# Editing a nanobody against a Sutterella thioredoxin family protein

The target was a thioredoxin family protein from Sutterella.

Target sequence: MSDSRAILELTRRIASGSPVFLFFSGSWCGACRAMKPLFLSAAKNHSARAEFAVADIEEATYLAADCGVSSLPAIVFFKGGEDVDMLAGRFAAGELEAFITRMLA

Starting nanobody, numbered sequentially rather than by an antibody scheme: QVKLQESGGGLVQPGGSLRLSCASSVPLIDLITIGWYRQAPGKQRELVAGIRLFKKIDYADSVKGRFTISRDDAKNTVFLQMNSLTTEDTAVYYCNAISVESRTGEQYWGQGTQVTVSS

A model of the two together, with the target as the first chain:
């Protein structure tokens, strides 16, 4: 989802209280290219318990700023209409799995 | 594209109350932030209160405990309840918003409503 309408619709789902993991990415970001496959793989394993979405930072700049995202990549977890926590920078698959398990506990 | 219309300003005595309203032309869920700024004569415009997209509320220190911001999503309207007013609160009050769809951080402003606190 790379346009502003898609971000609007995602934002509405987040505001409704649904649990969402949001991966902020940028086309210029090498770490994002390396980490995104790990995120998408984890999404397949956990999709029954939360929504997993990817946002291009250029289309979600102000959403990212509102959540305190200052560097890429970053995964923000939302629940109950609020940003709960974040995993930023490069991560191993195990770190991502631990983050997801902790957020969904 | 976002249009904001303030109402509810007026003249009030110290210790009195006013309730300001800001009607938005778009649903409030479409806004990253919406809130109130004020500008007194000879001063810079300052944040009074704001609601961020995910229900985080910010107040200026000078109004905490006296002013309350709230929202009615069904009517696309944000309110500022102002209690215990003093002459220091005299200003033009502006509604301000940034759209979720904004790519440049463009701010939208209403035309302002005057609040005058005087004996």
């Amino acid at each position: 989802m790379s346009d502003s309408r898609a971000i609007l619709e995602l934002t509405r789902r987040i505001a409704s209280g649904s649990p969402v993991f949001l991966f902020f990415s940028g086309s210029w970001c090498g770490a994002c290219r390396a980490m995104k496959p790990l995120f998408l793989s984890a999404a397949k394993n956990h999709s029954a318990r939360a929504e997993f979405a990817v946002a291009d930072i250029e289309e979600a700049t102000y959403l990212a700023a509102d959540c305190g995202v200052s560097s890429l990549p970053a995964i923000v977890f939302f629940k109950g209409g609020e940003d709960v926590d974040m995993l930023a920078g490069r991560f191993a698959a195990g770190e991502l799995e631990a983050f997801i398990t902790r957020m969904l506990a | 594209q976002v249009k904001l219309q303030e109402s509810g300003g007026g003249l009030v005595q110290p210790g009195g109350s006013l309730r300001l309203s800001c009607a938005s032309s778009v649903p409030l869920i479409d806004l990253i932030t919406i809130g109130w700024y004020r500008q007194a004569p000879g001063k810079q415009r300052e944040l009074v209160a704001g609601i961020r997209l995910f229900k985080k509320i910010d107040y200026a220190d000078s109004v905490k405990g006296r002013f309350t911001i709230s929202r009615d999503d069904a009517k696309n309207t944000v309110f500022l309840q102002m209690n215990s007013l003093t002459t220091e609160d005299t200003a033009v009050y502006y509604c301000n918003a940034i759209s979720v769809e904004s790519r440049t951080g463009e701010q939208y402003w209403g035309q302002g409503t005057q609040v005058t606190v005087s004996s």

All structures and effects on binding described here were computed predictions, not measurements.

## Step 1: F54H+S102K

F54H+S102K was scored, and the predicted verdict was a loss. The edits put a more polar ring in the nanobody's CDR2 and a positive charge in CDR3. Neither design could be placed reliably on the target, so contacts offered no explanation. The starting nanobody remained the current lead.

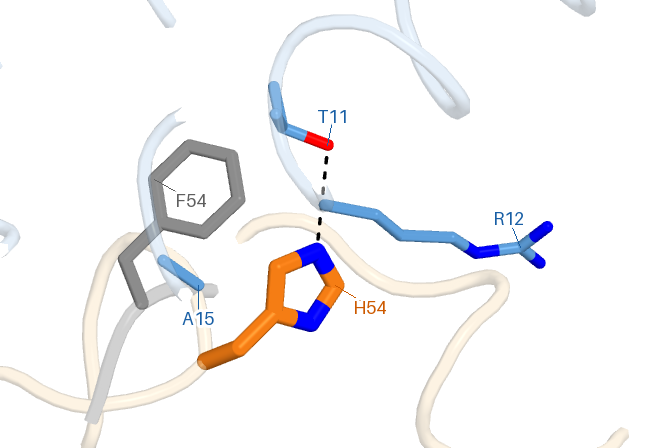
F54H near target T11, R12 and A15, with the old binder laid onto the new pose, the old side chain gray, the new one orange and target residues blue. Only one of the repeated predictions is pictured each time, with dashes for its possible hydrogen bonds; the text counts only contacts that most of the models share.

## Step 2: R52K+L53R+K56R

Under R52K+L53R+K56R, the interface was predicted to become weaker. Two basic CDR2 residues traded identities, and a hydrophobic leucine became a charged arginine. The binding mode stayed uncertain, so the loss could not be traced to any contact, and the edits were dropped.

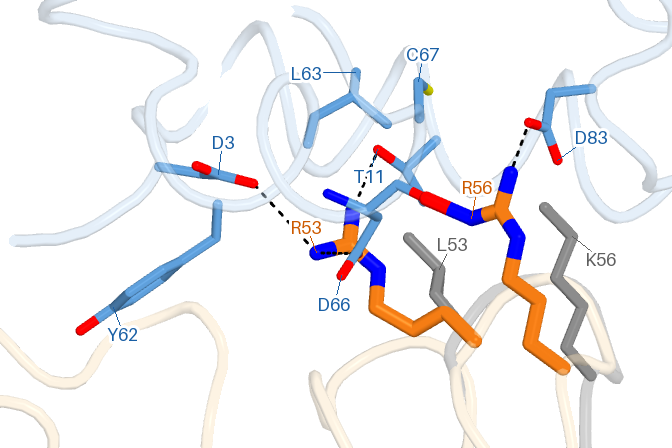
L53R and K56R, with target residues including T11, L63, D66 and D83.

## Step 3: I29F+D30S+K56R

The I29F+D30S+K56R variant was predicted to bind more tightly than the current lead, and replaced it. A well-defined pose emerged. In CDR1, F29 lay against the target's helical residues L8 and R12 and made a backbone hydrogen bond to target T11, while the binder's S30 grazed target L8. In CDR2, R56 formed a salt bridge with target D83 and a hydrogen bond to the backbone of target D66.

An aromatic ring offers a broad packing surface, and arginine can engage several partners more readily than lysine. Both plausibly helped, though this step isolated none of its edits.

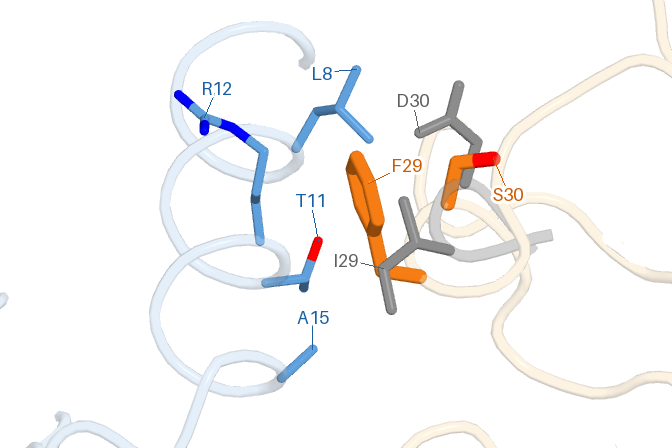
I29F and D30S beside target L8, T11, R12 and A15.

## Step 4: T33R+F54M

Scoring T33R+F54M returned a large predicted gain, and both edits were carried forward. In CDR2, F54 had rested against target I14, L63, C67 and F78. M54 kept C67 and F78 and reached the target's strand residues E82 and D83. Elsewhere, binder F29, I32 and K55 gained packing against target T11, D66 and G81, respectively.

Flexible methionine may have let the loops settle better than a rigid ring did. Position 33 in CDR1 made no consistent contact before or after, but an indirect contribution remained possible.

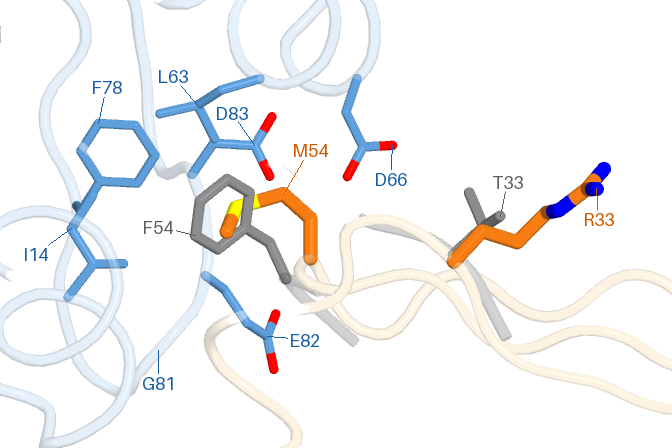
F54M and T33R, with target residues including I14, L63, F78, E82 and D83.

## Step 5: S30F+K55Y

Under S30F+K55Y, the modelled interface became much weaker. S30 in CDR1 had only brushed target L8, whereas K55 in CDR2 had hydrogen-bonded to the backbone of target G80 and lain along G81 and E82. With aromatics at both positions, the pose became unreliable, perhaps because one or both rings lacked room. The current lead stood.

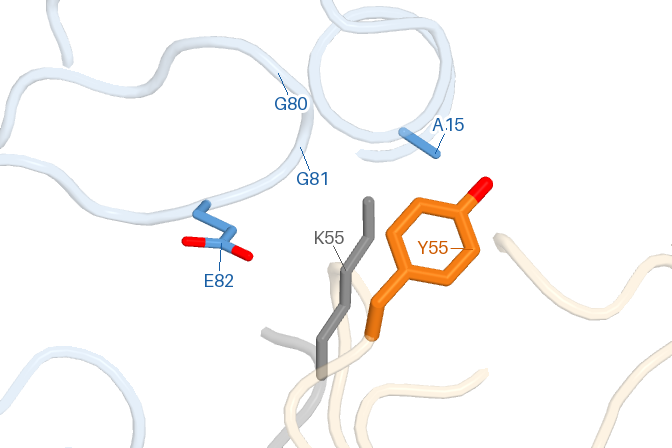
K55Y with target A15, G80, G81 and E82.

## Step 6: L53Y+V100A

The L53Y+V100A variant was predicted to bind far less tightly than the current lead and was discarded. L53 in CDR2 and V100 in CDR3 had both pressed against target T11. Enlarging one and shrinking the other left no dependable pose, suggesting that the fit around this threonine was sensitive to side-chain size.

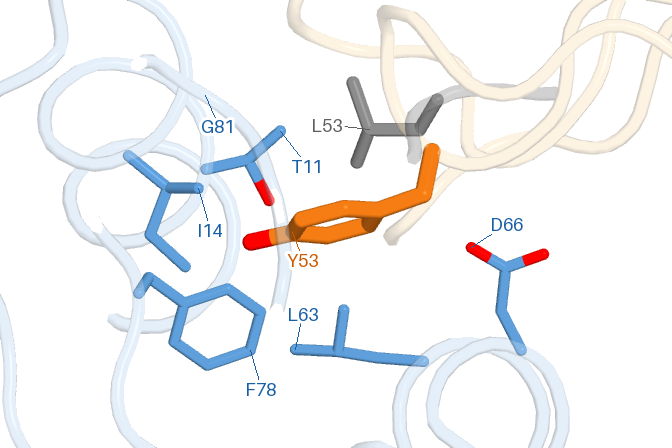
L53Y among target residues including T11, I14, L63 and F78.

## Step 7: I32A+K55G+R56K

I32A+K55G+R56K was scored as a large predicted loss and set aside. I32 in CDR1 had contacted target Y62, L63 and D66. In CDR2, K55 had engaged target G80 through E82, and R56 had linked target D66 and D83. The variant could not be positioned with confidence. Trimming all three side chains may have removed too much support, but their separate effects were unresolved.

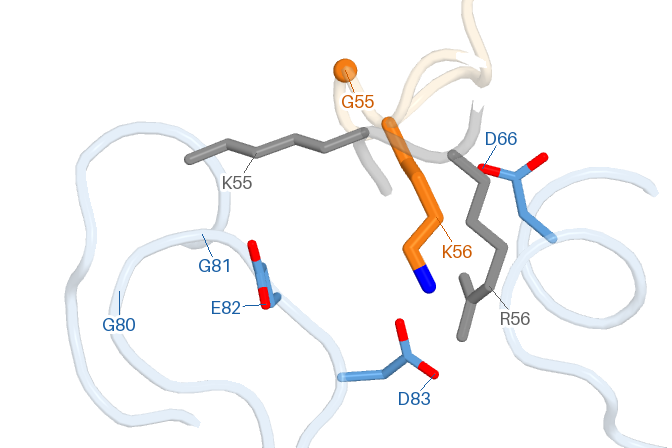
K55G and R56K near target D66, G80, G81, E82 and D83.

## Step 8: R103P

Under R103P, the interface was predicted to weaken sharply, so R103 stayed. This CDR3 arginine had formed a salt bridge with target E59. Proline merely skimmed target E58, T61 and Y62, and the binder's neighbouring S102 lost its packing against Y62. Proline both removes the charge and restricts the backbone, and either could have mattered.

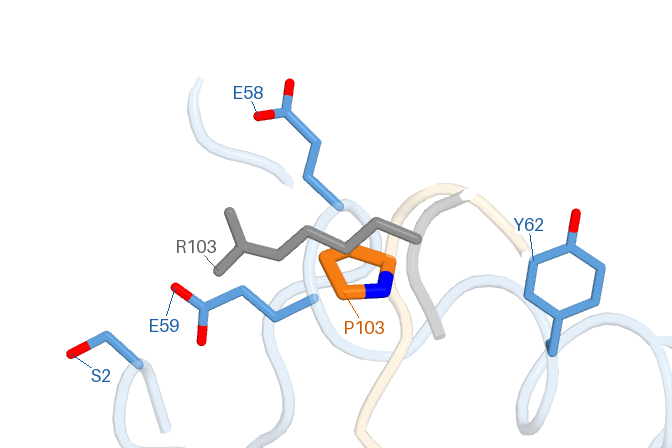
R103P with target S2, E58, E59 and Y62.

## Step 9: I32A

The I32A variant was predicted to bind more tightly than the current lead and took its place. In CDR1, alanine kept the contact with target Y62 but gave up L63 and D66. Target D66 gained a backbone hydrogen bond with binder L53 and a salt bridge with binder R56, while binder F29 reached target A15. In exchange, binder K55 lost its contacts with target G80 and G81, and binder E101 left target S4.

The smaller side chain probably gave CDR2 better access to the aspartate. The result also suggested that the loss in step 7 had involved K55G, R56K or both.

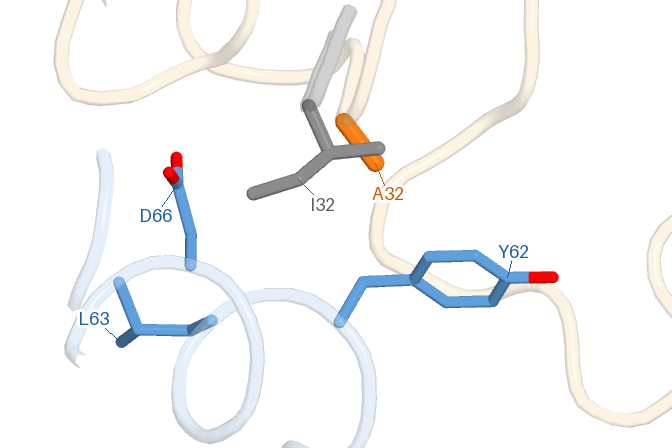
I32A beside target Y62, L63 and D66.

## Step 10: S102D

S102D was scored, and the predicted verdict was a large loss. Serine and aspartate at this CDR3 position both made only glancing contact with target Y62, so the contacts did not explain the result. One possibility was repulsion from the target's acidic E58 and E59. Serine was retained.

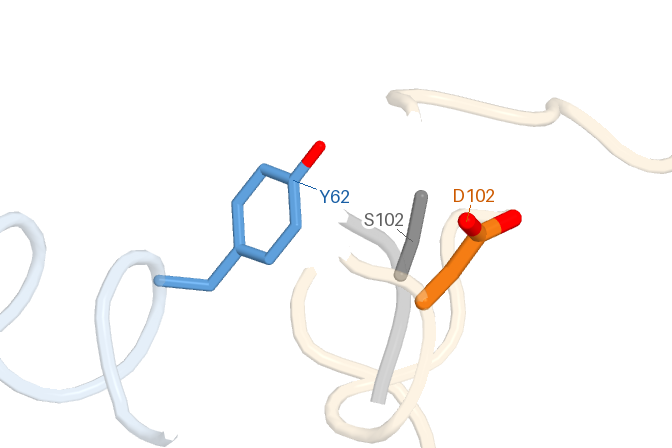
S102D beside target Y62.

## Step 11: F29V+S30D+E101S

Under F29V+S30D+E101S, the computed interface became far weaker, and the current lead stood. In CDR1, V29 kept target A15 but lost F29's packing against T11 and R12 and its backbone hydrogen bond. Binder D30 met target L8 and formed a salt bridge with R12. In CDR3, S101 kept target L8 and added S4.

Binder R33 gained a salt bridge with target D66, but L53 and M54 lost their backbone hydrogen bonds to that residue, and M54 its packing there. The new charge pairs apparently could not compensate.

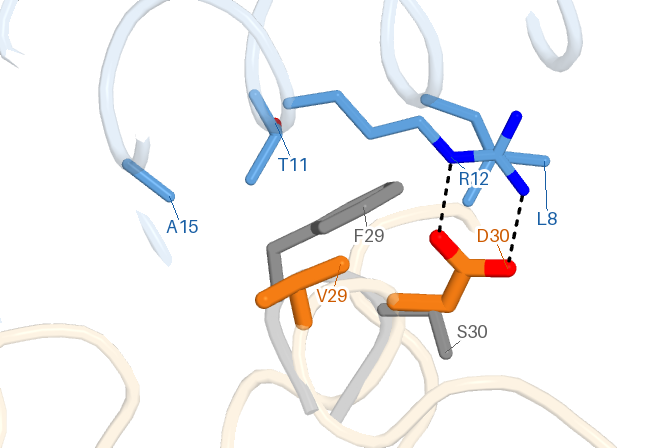
F29V and S30D near target L8, T11, R12 and A15.

## Step 12: F29V+S30D

The F29V+S30D variant was expected to bind much less tightly than the current lead and was dropped. Binder F29 had covered target T11, R12 and A15, with S30 at the edge of target L8, but the variant had no clear pose. These CDR1 edits were therefore damaging even without E101S.

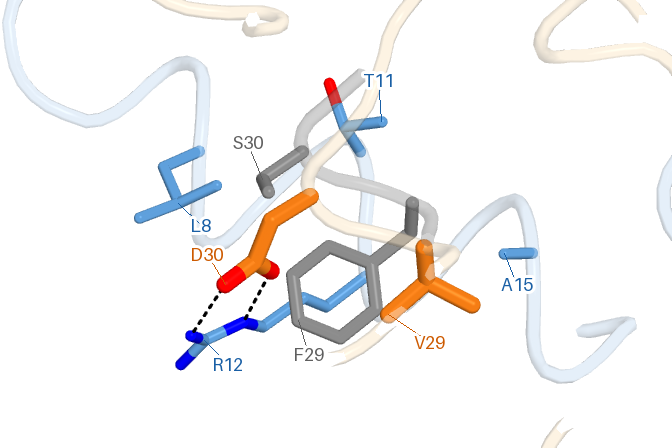
The F29V and S30D pair with target L8, T11, R12 and A15.

## Step 13: E101S+R103P

Scoring E101S+R103P gave a large predicted loss, and neither CDR3 edit was kept. Position 101 shifted from target L8 to S4, and position 103 went from brushing target E58 and E59 to brushing only E58. In CDR2, M54 lost its backbone hydrogen bond to target D66, and R56 its salt bridge there.

R103 no longer had a salt bridge to lose in the current lead, so a change in loop shape that shifted the whole binder seemed a plausible cause.

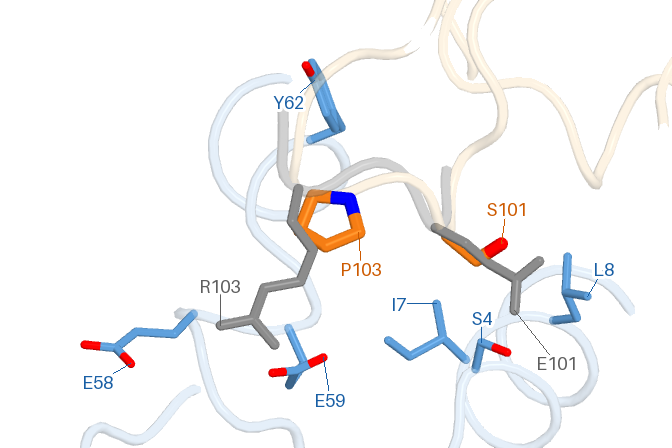
E101S and R103P, with target residues including S4, L8, E58 and E59.

## Step 14: S30D

Under S30D alone, the interface was predicted to become much weaker, so serine stayed. Although S30 had scarcely reached target L8, restoring the original CDR1 aspartate left the pose uncertain. The cost of stripping water from a charge beside leucine might have outweighed any pairing with target R12, such as that in step 11.

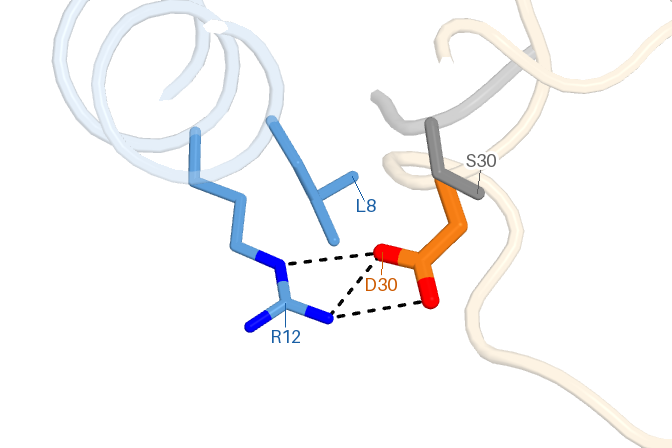
S30D near target L8 and R12.

## Step 15: F29V+R56K

The complex with the F29V+R56K variant was modelled as far less tight than that with the current lead, which was retained. F29 had held CDR1 against target T11, R12 and A15, while R56 had tied CDR2 to target D66 and D83. No reliable pose remained. Lysine preserved the charge but not arginine's hydrogen-bonding geometry, though its share of the loss was unknown.

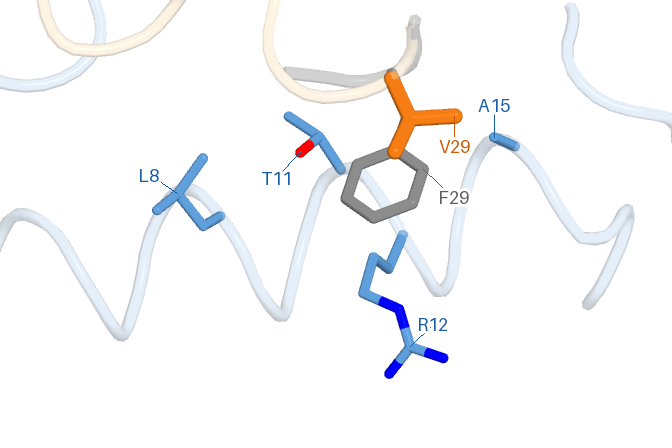
F29V with target L8, T11, R12 and A15.

## Step 16: F29V+S30D+R103P

F29V+S30D+R103P was scored as a large predicted loss and discarded. It combined the CDR1 pair from step 12 with a CDR3 proline, where R103 had lightly touched target E58 and E59. The binding mode was unresolved, as with the pair alone, so little could be learned about the proline.

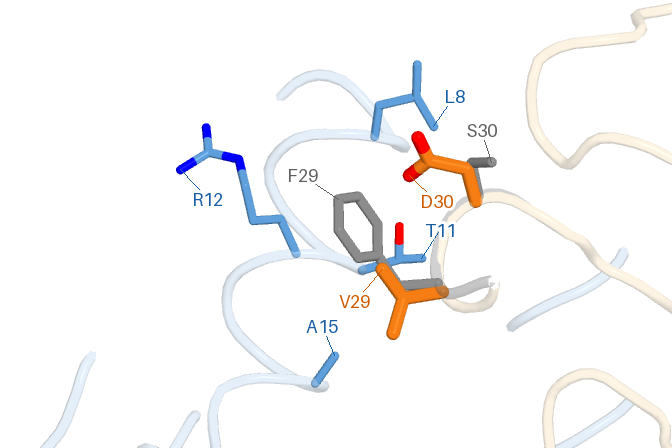
F29V and S30D near target L8, T11, R12 and A15, with the variant laid onto the earlier design's pose.

## Step 17: F29V

Under F29V alone, the predicted interface became far weaker, and phenylalanine was kept. This single CDR1 edit was enough to leave the nanobody without a well-defined pose. Valine is hydrophobic too, but short and branched, and it probably could not span target T11, R12 and A15 as the ring had.

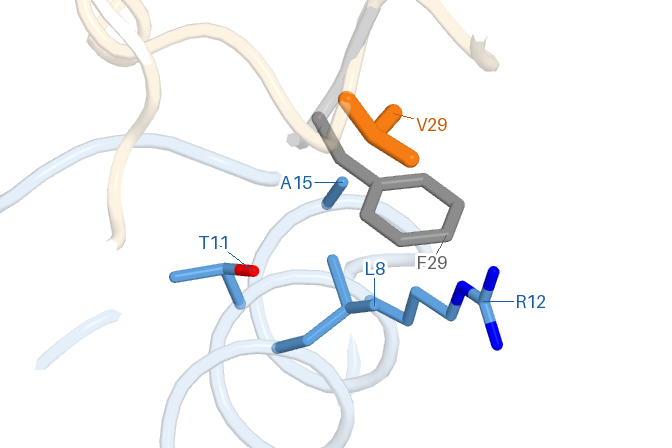
The single edit F29V beside target L8, T11, R12 and A15.

## Step 18: S99L

The S99L variant was predicted to bind far less tightly than the current lead and was not adopted. S99 in CDR3 had made only marginal contact with target Y62, yet with leucine the placement became uncertain. That contact explained little, though the bulkier side chain may have disturbed the loop's own shape.

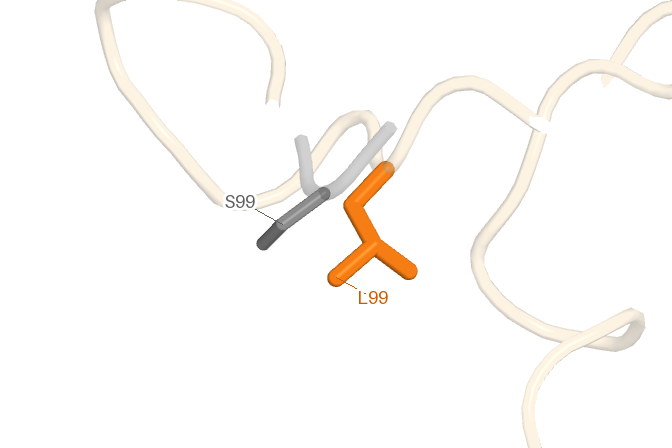
S99L, with no target residue close enough to be drawn.

## Step 19: F29V+E101S

F29V+E101S was scored, and the predicted verdict was a large loss, leaving the current lead unchanged. F29 in CDR1 and E101 in CDR3 had met the same target helix, the former at T11, R12 and A15 and the latter at L8. The variant lacked a trustworthy pose. F29V alone had done the same, so E101S evidently offered no rescue.

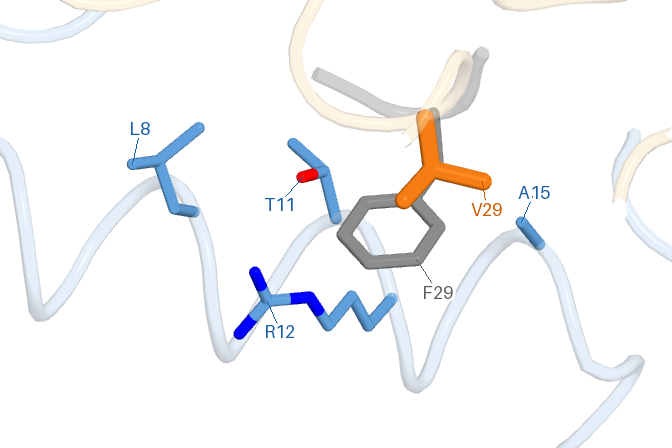
F29V shown with target L8, T11, R12 and A15.

## The final design

The best design overall came from step 9 and carried I29F+D30S+I32A+T33R+F54M+K56R. It had a confidently modelled interface and was predicted to bind far better than the starting nanobody.

Final sequence: QVKLQESGGGLVQPGGSLRLSCASSVPLFSLARIGWYRQAPGKQRELVAGIRLMKRIDYADSVKGRFTISRDDAKNTVFLQMNSLTTEDTAVYYCNAISVESRTGEQYWGQGTQVTVSS

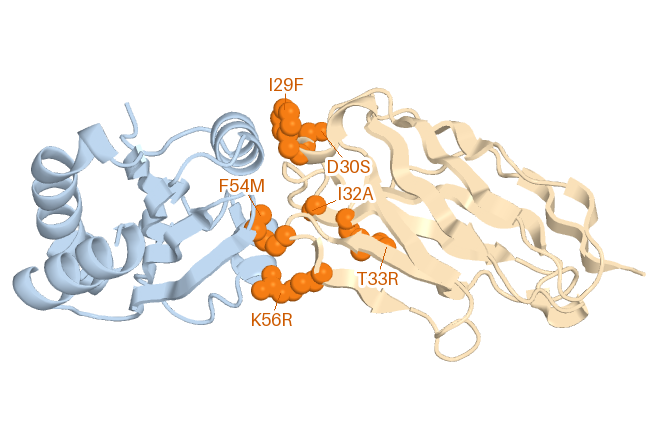
The whole final complex, with the target pale blue, the binder pale orange and side chains that differ from the start as orange spheres.

## What this target wanted from a binder

Along the target helix spanning I7 to A15, the predictions favored nonpolar packing. The binder supplied a broad aromatic ring at position 29, aliphatic L53 against target T11 and V100 against target I7, with binder E101 lying against target L8.

Around target D66, they favored basic side chains and backbone hydrogen bonds from CDR2. Binder R52 and R56 paired with that aspartate, and R56 also reached target D83. Flexible M54 fitted against target C67, F78, E82 and D83, although it and R56 were only introduced alongside other edits. A small residue suited binder position 32, where alanine joined I98 against target Y62.

The predictions disfavored valine at binder position 29, aspartate at 30 or 102, leucine at 99 and proline at 103, each tested alone. Tyrosine at 53 or 55 and lysine at 56 fared poorly in combinations. At the rim, the predictions favored small, neutral serines at 30, 99 and 102, even though they hardly touched the target.